The starting design is a 125-residue nanobody with no reliably predicted way of sitting on its target, ferrous iron transport protein A from Dubosiella newyorkensis.

Target sequence: MPLSFCKVDVVYPIEKITGKDSMRTHLRNLGIVEGESIVIKNAIQKNLIVEIKGIRIALDATLAQRIMVGKEIQ

Starting design: EVQLVESGGGVVQPGRSLRLSCAASGFTISDYFMHWVRQAPGKGLEWIGNIHSDGETNYNPSLKSLVTISRDDSTNTLYLQMNSLRAEDTAIYYCARLKEILGIVSGYLASGFYWGKGTLVTVSS

Folding the sequences together gives this model.
């Protein structure tokens, strides 16, 4: 399921990062990789604010659709 | 103007196959993520799968063995092939393109999508 369909304040495991190598590499450099947990915290100026390992990252709609999550952990 | 028109729904017997179509106008579908979602009676939206601009497909794991998403770029049309249909697959099926993230409403992410009117699939014996 793409991150853009997920609930706020719910923990999801990242299962897949989709798309071209350069954008996929960028997400990986931010710590957004398969096996990590991700939480949606806010939406500001049409950006999604997520938290990974206690760090908050802003993603636009295109990047958010690249992040595929599994069933909620909680 | 962006338009999405779903078709191909109807009444089918359990175990049968059905292919849904989504005709898109006002944009080129190969430039965007295109999604299929469904809504069963009395339930929320369920994401079925998507197709990326490069042709990569991704599926809801609970439906992965039952569905296939494809597109025809020459006709600007998105397809959903469904096999081995069950009564729980009865739903309105929508194709969608994400427009923008709108915000958070009552703890839910509010995403702006372009949607079609949907096509009803009824699976009954």

Every structure and binding effect here is computed rather than measured. Residues are numbered sequentially along each chain, not by an antibody scheme. All mutations are in the binder, whose binding loops are CDR1, CDR2 and CDR3. Each mutant is built on and compared with the baseline, the best design so far.

Q: Does F to L at position 33, with S to I at position 111, favour or disfavour binding?

A: It is predicted to do neither, so the baseline stays. L33 in CDR1 rests against target Q65, and I111 in CDR3 against target S4. The mutant has a definite pose, but that alone brings no advantage.

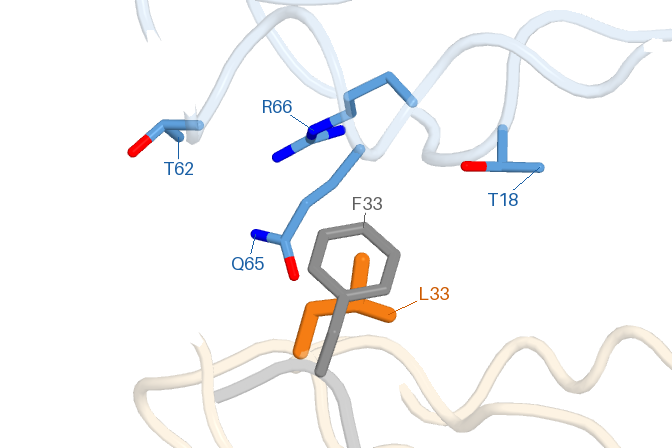
F to L at position 33 with target T18, T62, Q65 and R66; close-ups show the old side chain in gray, the new in orange and target residues in blue. Each close-up shows one of several predicted models, with close polar atoms joined by dashes; the text goes by what most predictions agree on, which may be fewer bonds.

Q: How would N to D at position 50, with H to E at position 52, change engagement with the target?

A: Modelled engagement is about the same, and neither mutation is kept. Both put acidic side chains into CDR2, but the binder's placement remains uncertain, leaving no contacts to interpret.

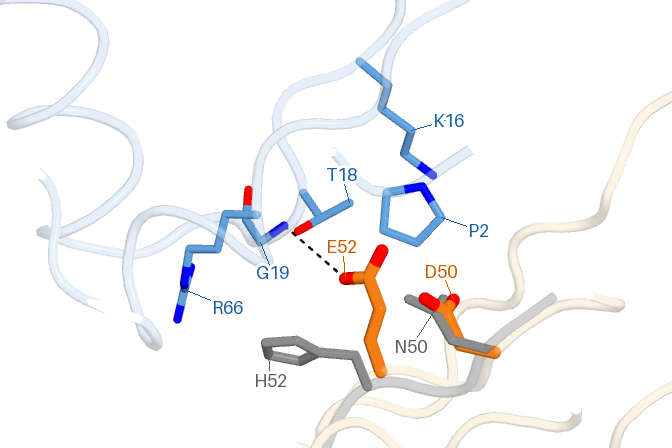
N to D at position 50 and H to E at position 52, with target P2, K16, T18, G19 and R66.

Q: Is I to Q at position 104, with F to S at position 113, a gain or a loss for binding?

A: Seemingly a loss, by prediction, and the pair is dropped. Two hydrophobic CDR3 side chains become polar. That may remove useful packing surface, but neither design has a dependable pose to confirm it.

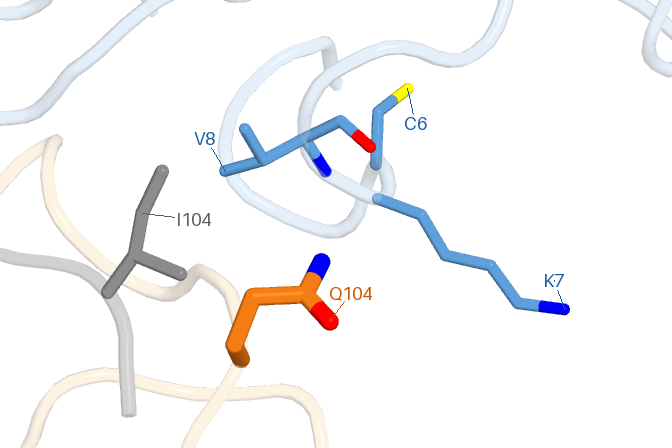
I to Q at position 104, the old binder overlaid on the new pose, with target C6, K7 and V8.

Q: What is the expected affinity change for F to I at position 33 with I to V at position 104?

A: None to speak of is expected, and the baseline stands. Both side chains shrink while staying hydrophobic, and the pose is still unresolved.

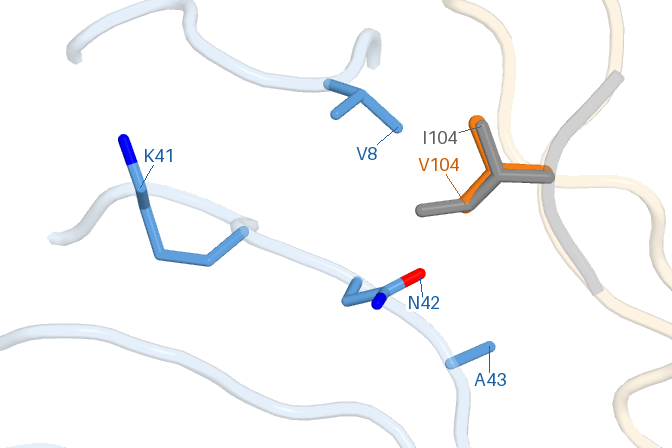
I to V at position 104, with target V8, K41, N42 and A43.

Q: Is H to N at position 52, with L to S at position 98, something I'd regret ordering?

A: Probably; predicted binding gets worse, so it is set aside. CDR2 loses a ring and the base of CDR3 loses a hydrophobic side chain. With no trustworthy pose, contacts cannot explain the decline.

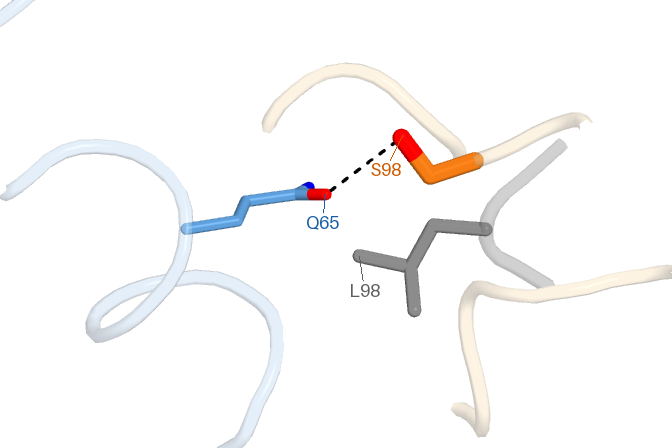
L to S at position 98, the old binder overlaid on the new pose, with target Q65.

Q: Does I to Y at position 101, with F to Q at position 113, favour or disfavour binding?

A: Neither, as computed, and the baseline is unchanged. CDR3 does find a place: Y101 lies against target S4, K46, N47, L48, A61 and A64 and hydrogen-bonds to that serine. Binder Q113 only grazes target F5. A gain at one position could be masking a loss at the other.

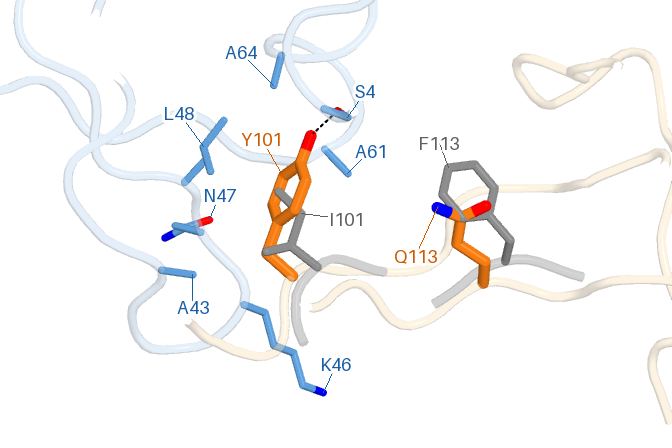
I to Y at position 101 and F to Q at position 113, with target S4, A43, K46, N47, L48, A61 and A64.

Q: How would F to H at position 33, with T to Y at position 57, change engagement?

A: It weakens predicted engagement and is not kept. The CDR1 ring becomes more polar and CDR2 gains bulk. Neither design docks convincingly, so the cause is unclear.

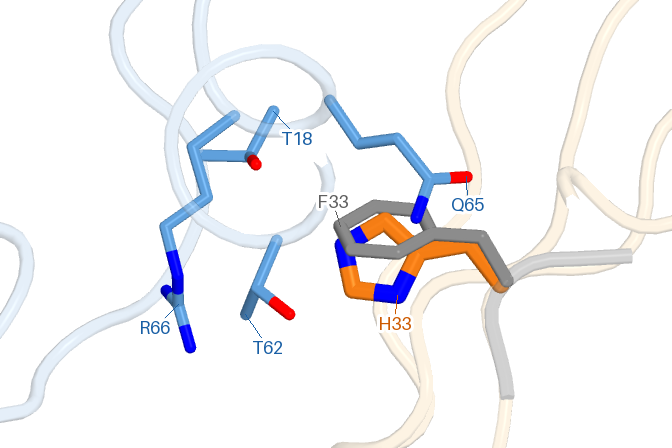
F to H at position 33, with target T18, T62, Q65 and R66.

Q: Would you call F to L at position 33, with N to Y at position 58, a gain or a loss?

A: Seemingly a wash in the prediction, so the start remains the baseline. Binder L33 again meets target Q65, while Y58 in CDR2 leans on target K16 and T18, without net benefit.

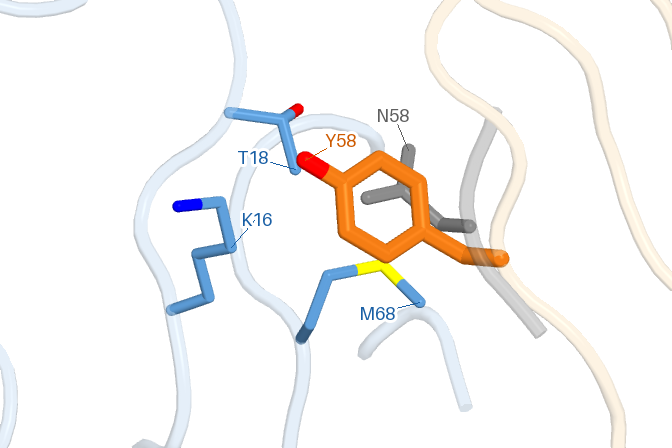
N to Y at position 58, with target K16, T18 and M68.

Q: What is the expected affinity change for I to F at position 101?

A: A large predicted increase, and this mutant becomes the baseline. The previously unsettled binder now nests F101 among target S4, K46, N47, L48, A61 and A64, with a backbone hydrogen bond to target K46. The ring probably suits this patch by covering its nonpolar surfaces. Tyrosine reaches the same residues, so either its hydroxyl or the accompanying mutation at position 113 may hold that earlier mutant back.

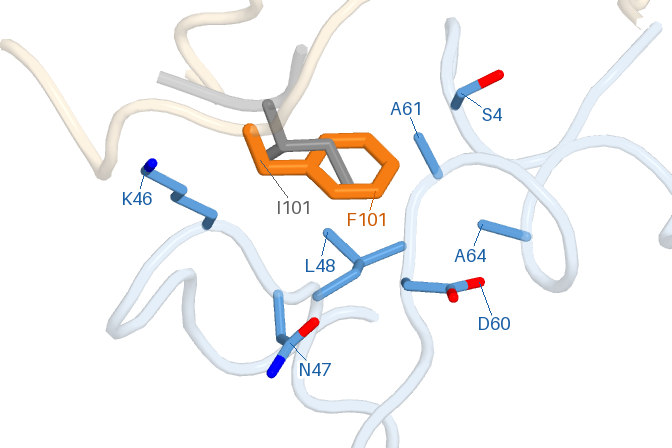
I to F at position 101, with target S4, K46, N47, L48, D60, A61 and A64.

Q: Would I regret ordering F to L at position 101 with G to A at position 107?

A: Not really; computed binding is about unchanged, and the baseline stays. The pose shifts, with L101 leaving the phenylalanine's patch for target Q45. In CDR3, A107 forms a backbone hydrogen bond with target V8, which glycine only brushes.

Binder V37, N58 and L102 gain packing against target F5, T18 and A43, respectively. Binder E56 loses its salt bridge to target K16 and its contact with target T18, and binder N58 loses its hydrogen bond to that lysine. The exchanges appear to cancel.

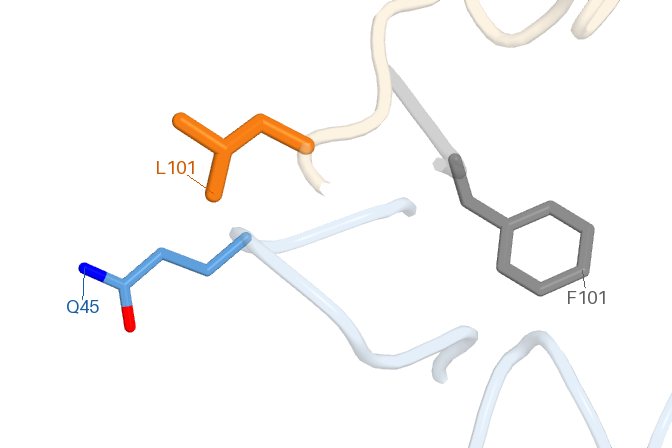
F to L at position 101, the old binder overlaid on the new pose, with target Q45.

Q: Does E to D at position 100, with F to I at position 101, favour or disfavour binding?

A: It favours predicted binding, and both mutations enter the baseline. The shorter D100 gives up a salt bridge to target K46, and I101 leaves the ring's patch to skim target Q45. The pose shifts, shedding the same E56 and N58 contacts as in the previous mutant, while binder F33, V37 and L102 gain packing on target T62, F5 and A43, respectively.

The benefit presumably lies in this new seating. Since position 101 is isoleucine again, D100 is the only difference from the start and accounts for the advantage over it.

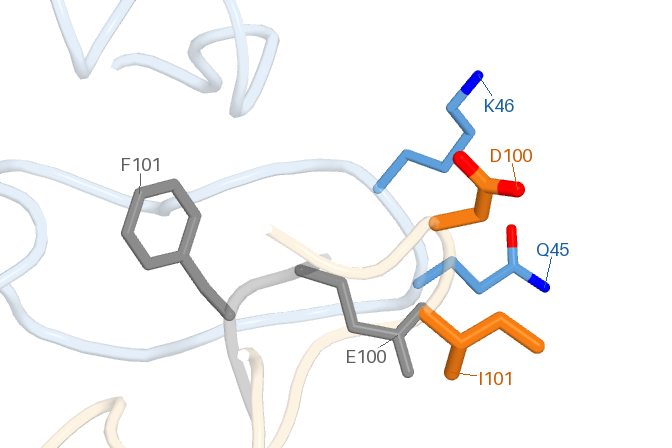
E to D at position 100 and F to I at position 101, the old binder overlaid on the new pose, with target Q45 and K46.

Q: How would D to E at position 100, with L to R at position 109, change engagement?

A: Modelled engagement weakens, so the baseline holds. Either acid at position 100 hardly reaches the target here. L109 in CDR3 sits against target S4 and L48, whereas arginine merely grazes target F5, C6 and K7. Binder L102 and Y108 lose packing on target A43 and C6, and binder G107 loses its backbone bond to target V8. A long, charged side chain probably fits leucine's site poorly, though undoing D100 may also cost.

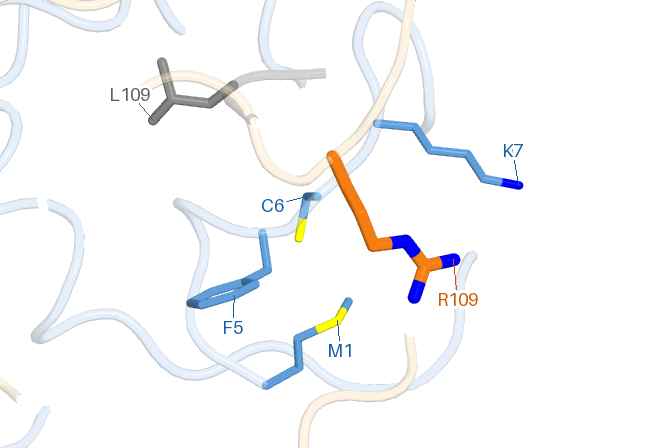
L to R at position 109, the old binder overlaid on the new pose, with target M1, F5, C6 and K7.

Q: In your view, is L to T at position 102 a gain or a loss?

A: Seemingly a loss of predicted binding, so leucine stays. L102 in CDR3 touches target A43, K46, L48 and A61 and makes a backbone hydrogen bond with target Q45. Threonine keeps no lasting contact, probably being too short and polar for this surface. New contacts from binder N58 to target K16, and from binder D100 and I101 to target K46, do not compensate.

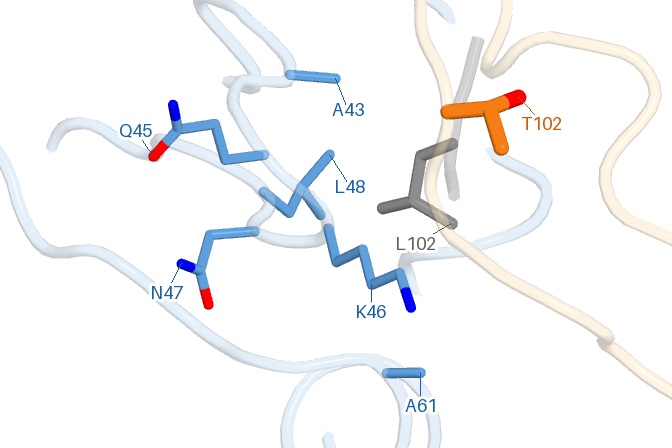
L to T at position 102, with target A43, Q45, K46, N47, L48 and A61.

Q: What is the expected affinity change for I to P at position 104 with Y to N at position 108?

A: A large computed increase, making this the baseline. Both new CDR3 residues touch the target only lightly, whereas I104 presses on target V8, N42 and A43, and Y108 on target C6 and K7. The added contacts come from their neighbours: V105 meets target N42 and A43, and L109 reaches target I40, although L102 releases target K46 and A61. Proline's rigidity or the removal of a bulky ring may settle the loop against the target's strand; their effects cannot be separated.

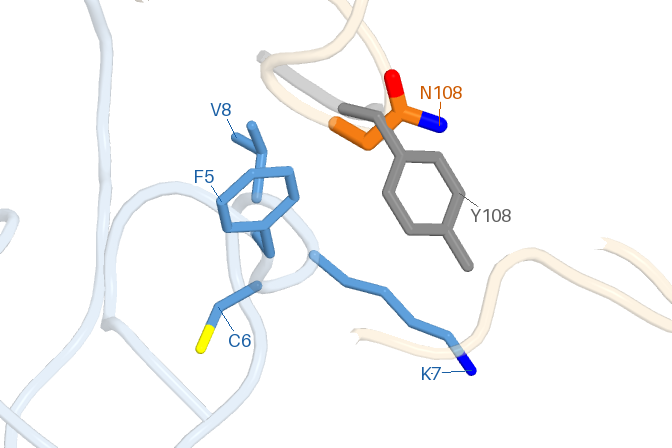
Y to N at position 108, with target F5, C6, K7 and V8.

Q: Is N to D at position 58, with G to A at position 103, an order I'd regret?

A: Probably; modelled binding worsens, and both are discarded. Binder D58 keeps the contact with target T18 and adds a salt bridge to target K16, while position 103 scarcely touches target A43 either way. However, binder E56 loses its hydrogen bond to the backbone of target G19, and binder V105 comes off target A43. The extra charge may disturb CDR2, or the extra methyl may constrain CDR3.

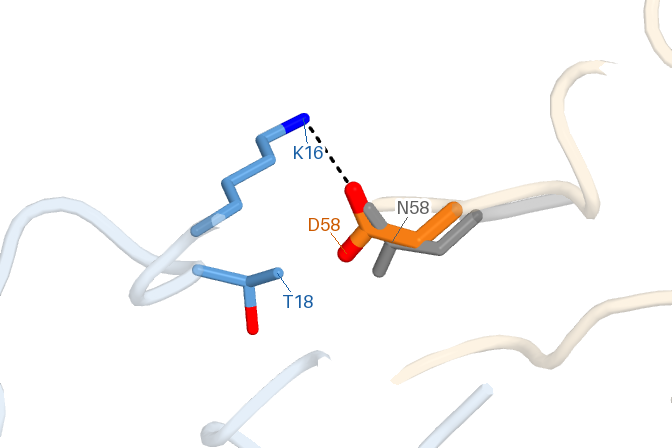
N to D at position 58, with target K16 and T18.

Q: Does F to T at position 33, with G to T at position 107, favour or disfavour binding?

A: It is predicted to favour binding, and both are carried forward. Binder F33 covers target T62, Q65 and R66, while the smaller T33 meets only the glutamine. In CDR2, H52 gains contact with target Q65 and D54 forms a salt bridge with target R66, though N58 leaves target T18. Removing the ring may let CDR2 approach this helix. T107 retains the backbone bond to target V8 and could also contribute by favouring an extended backbone.

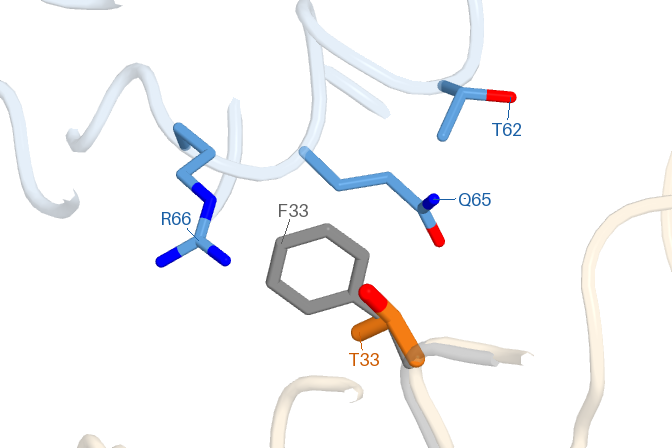
F to T at position 33, with target T62, Q65 and R66.

Q: How would L to F at position 102, with L to V at position 109, change engagement?

A: It greatly weakens predicted engagement, and both leucines stay. Binder F102 keeps the contact with target A43 and the backbone bond to target Q45, adding packing on target I44, Q45 and A61. Binder V109 keeps target S4 and I40 but trades target L48 for F5. The contacts do not readily explain so large a drop; the ring may crowd its site, or valine may be too short.

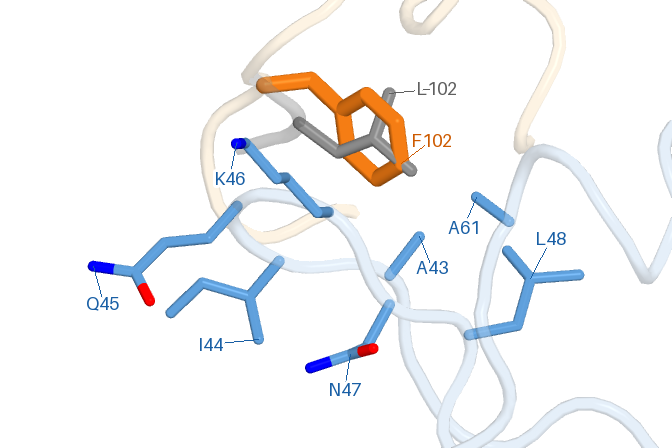
L to F at position 102, with target A43, I44, Q45, K46, N47, L48 and A61.

The best design overall carries F to T at position 33, E to D at position 100, I to P at position 104, G to T at position 107 and Y to N at position 108. It has a confidently modelled interface and is predicted to bind far better than the start.

Final design: EVQLVESGGGVVQPGRSLRLSCAASGFTISDYTMHWVRQAPGKGLEWIGNIHSDGETNYNPSLKSLVTISRDDSTNTLYLQMNSLRAEDTAIYYCARLKDILGPVSTNLASGFYWGKGTLVTVSS

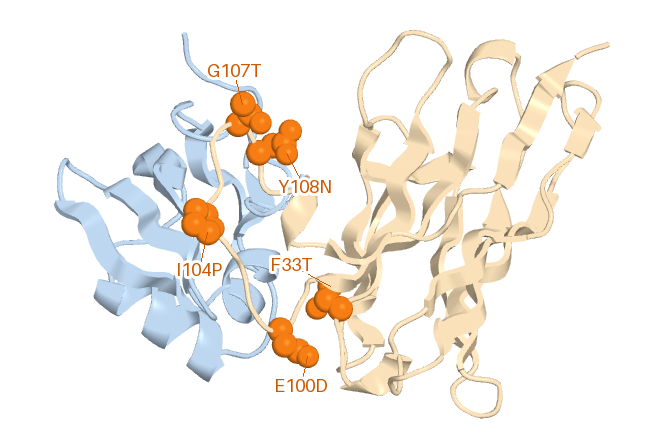
The whole final complex, with the target in pale blue, the binder in pale orange and side chains that differ from the start as orange spheres.

Against this target, the predictions favour a CDR3 that combines aliphatic packing with backbone hydrogen bonds. Binder L102 meets target A43, V105 meets target V8, N42 and A43, and L109 meets target S4, I40 and L48. Backbone hydrogen bonds link binder positions 102, 105 and 107 to target Q45, N42 and V8, respectively. D100 and the pair P104 and N108 seem to help by shaping the loop. At position 101, phenylalanine is favoured beside E100, but isoleucine beside D100 does better.

Target F5 draws a largely hydrophobic cluster of binder H35, F113 and framework residues V37, W47 and W115. At the target's helix, binder T33, H52 and L98 gather around target Q65, while acidic D54 and E56 in CDR2 pair with target R66.

The predictions most directly discourage small, polar threonine at position 102. Paired mutations also warn, less certainly, against a ring there, arginine or valine at position 109, and serine at positions 98 or 113. They favour side chains that preserve the fit of the whole loop, since an added salt bridge or broader local packing can still accompany weaker predicted binding.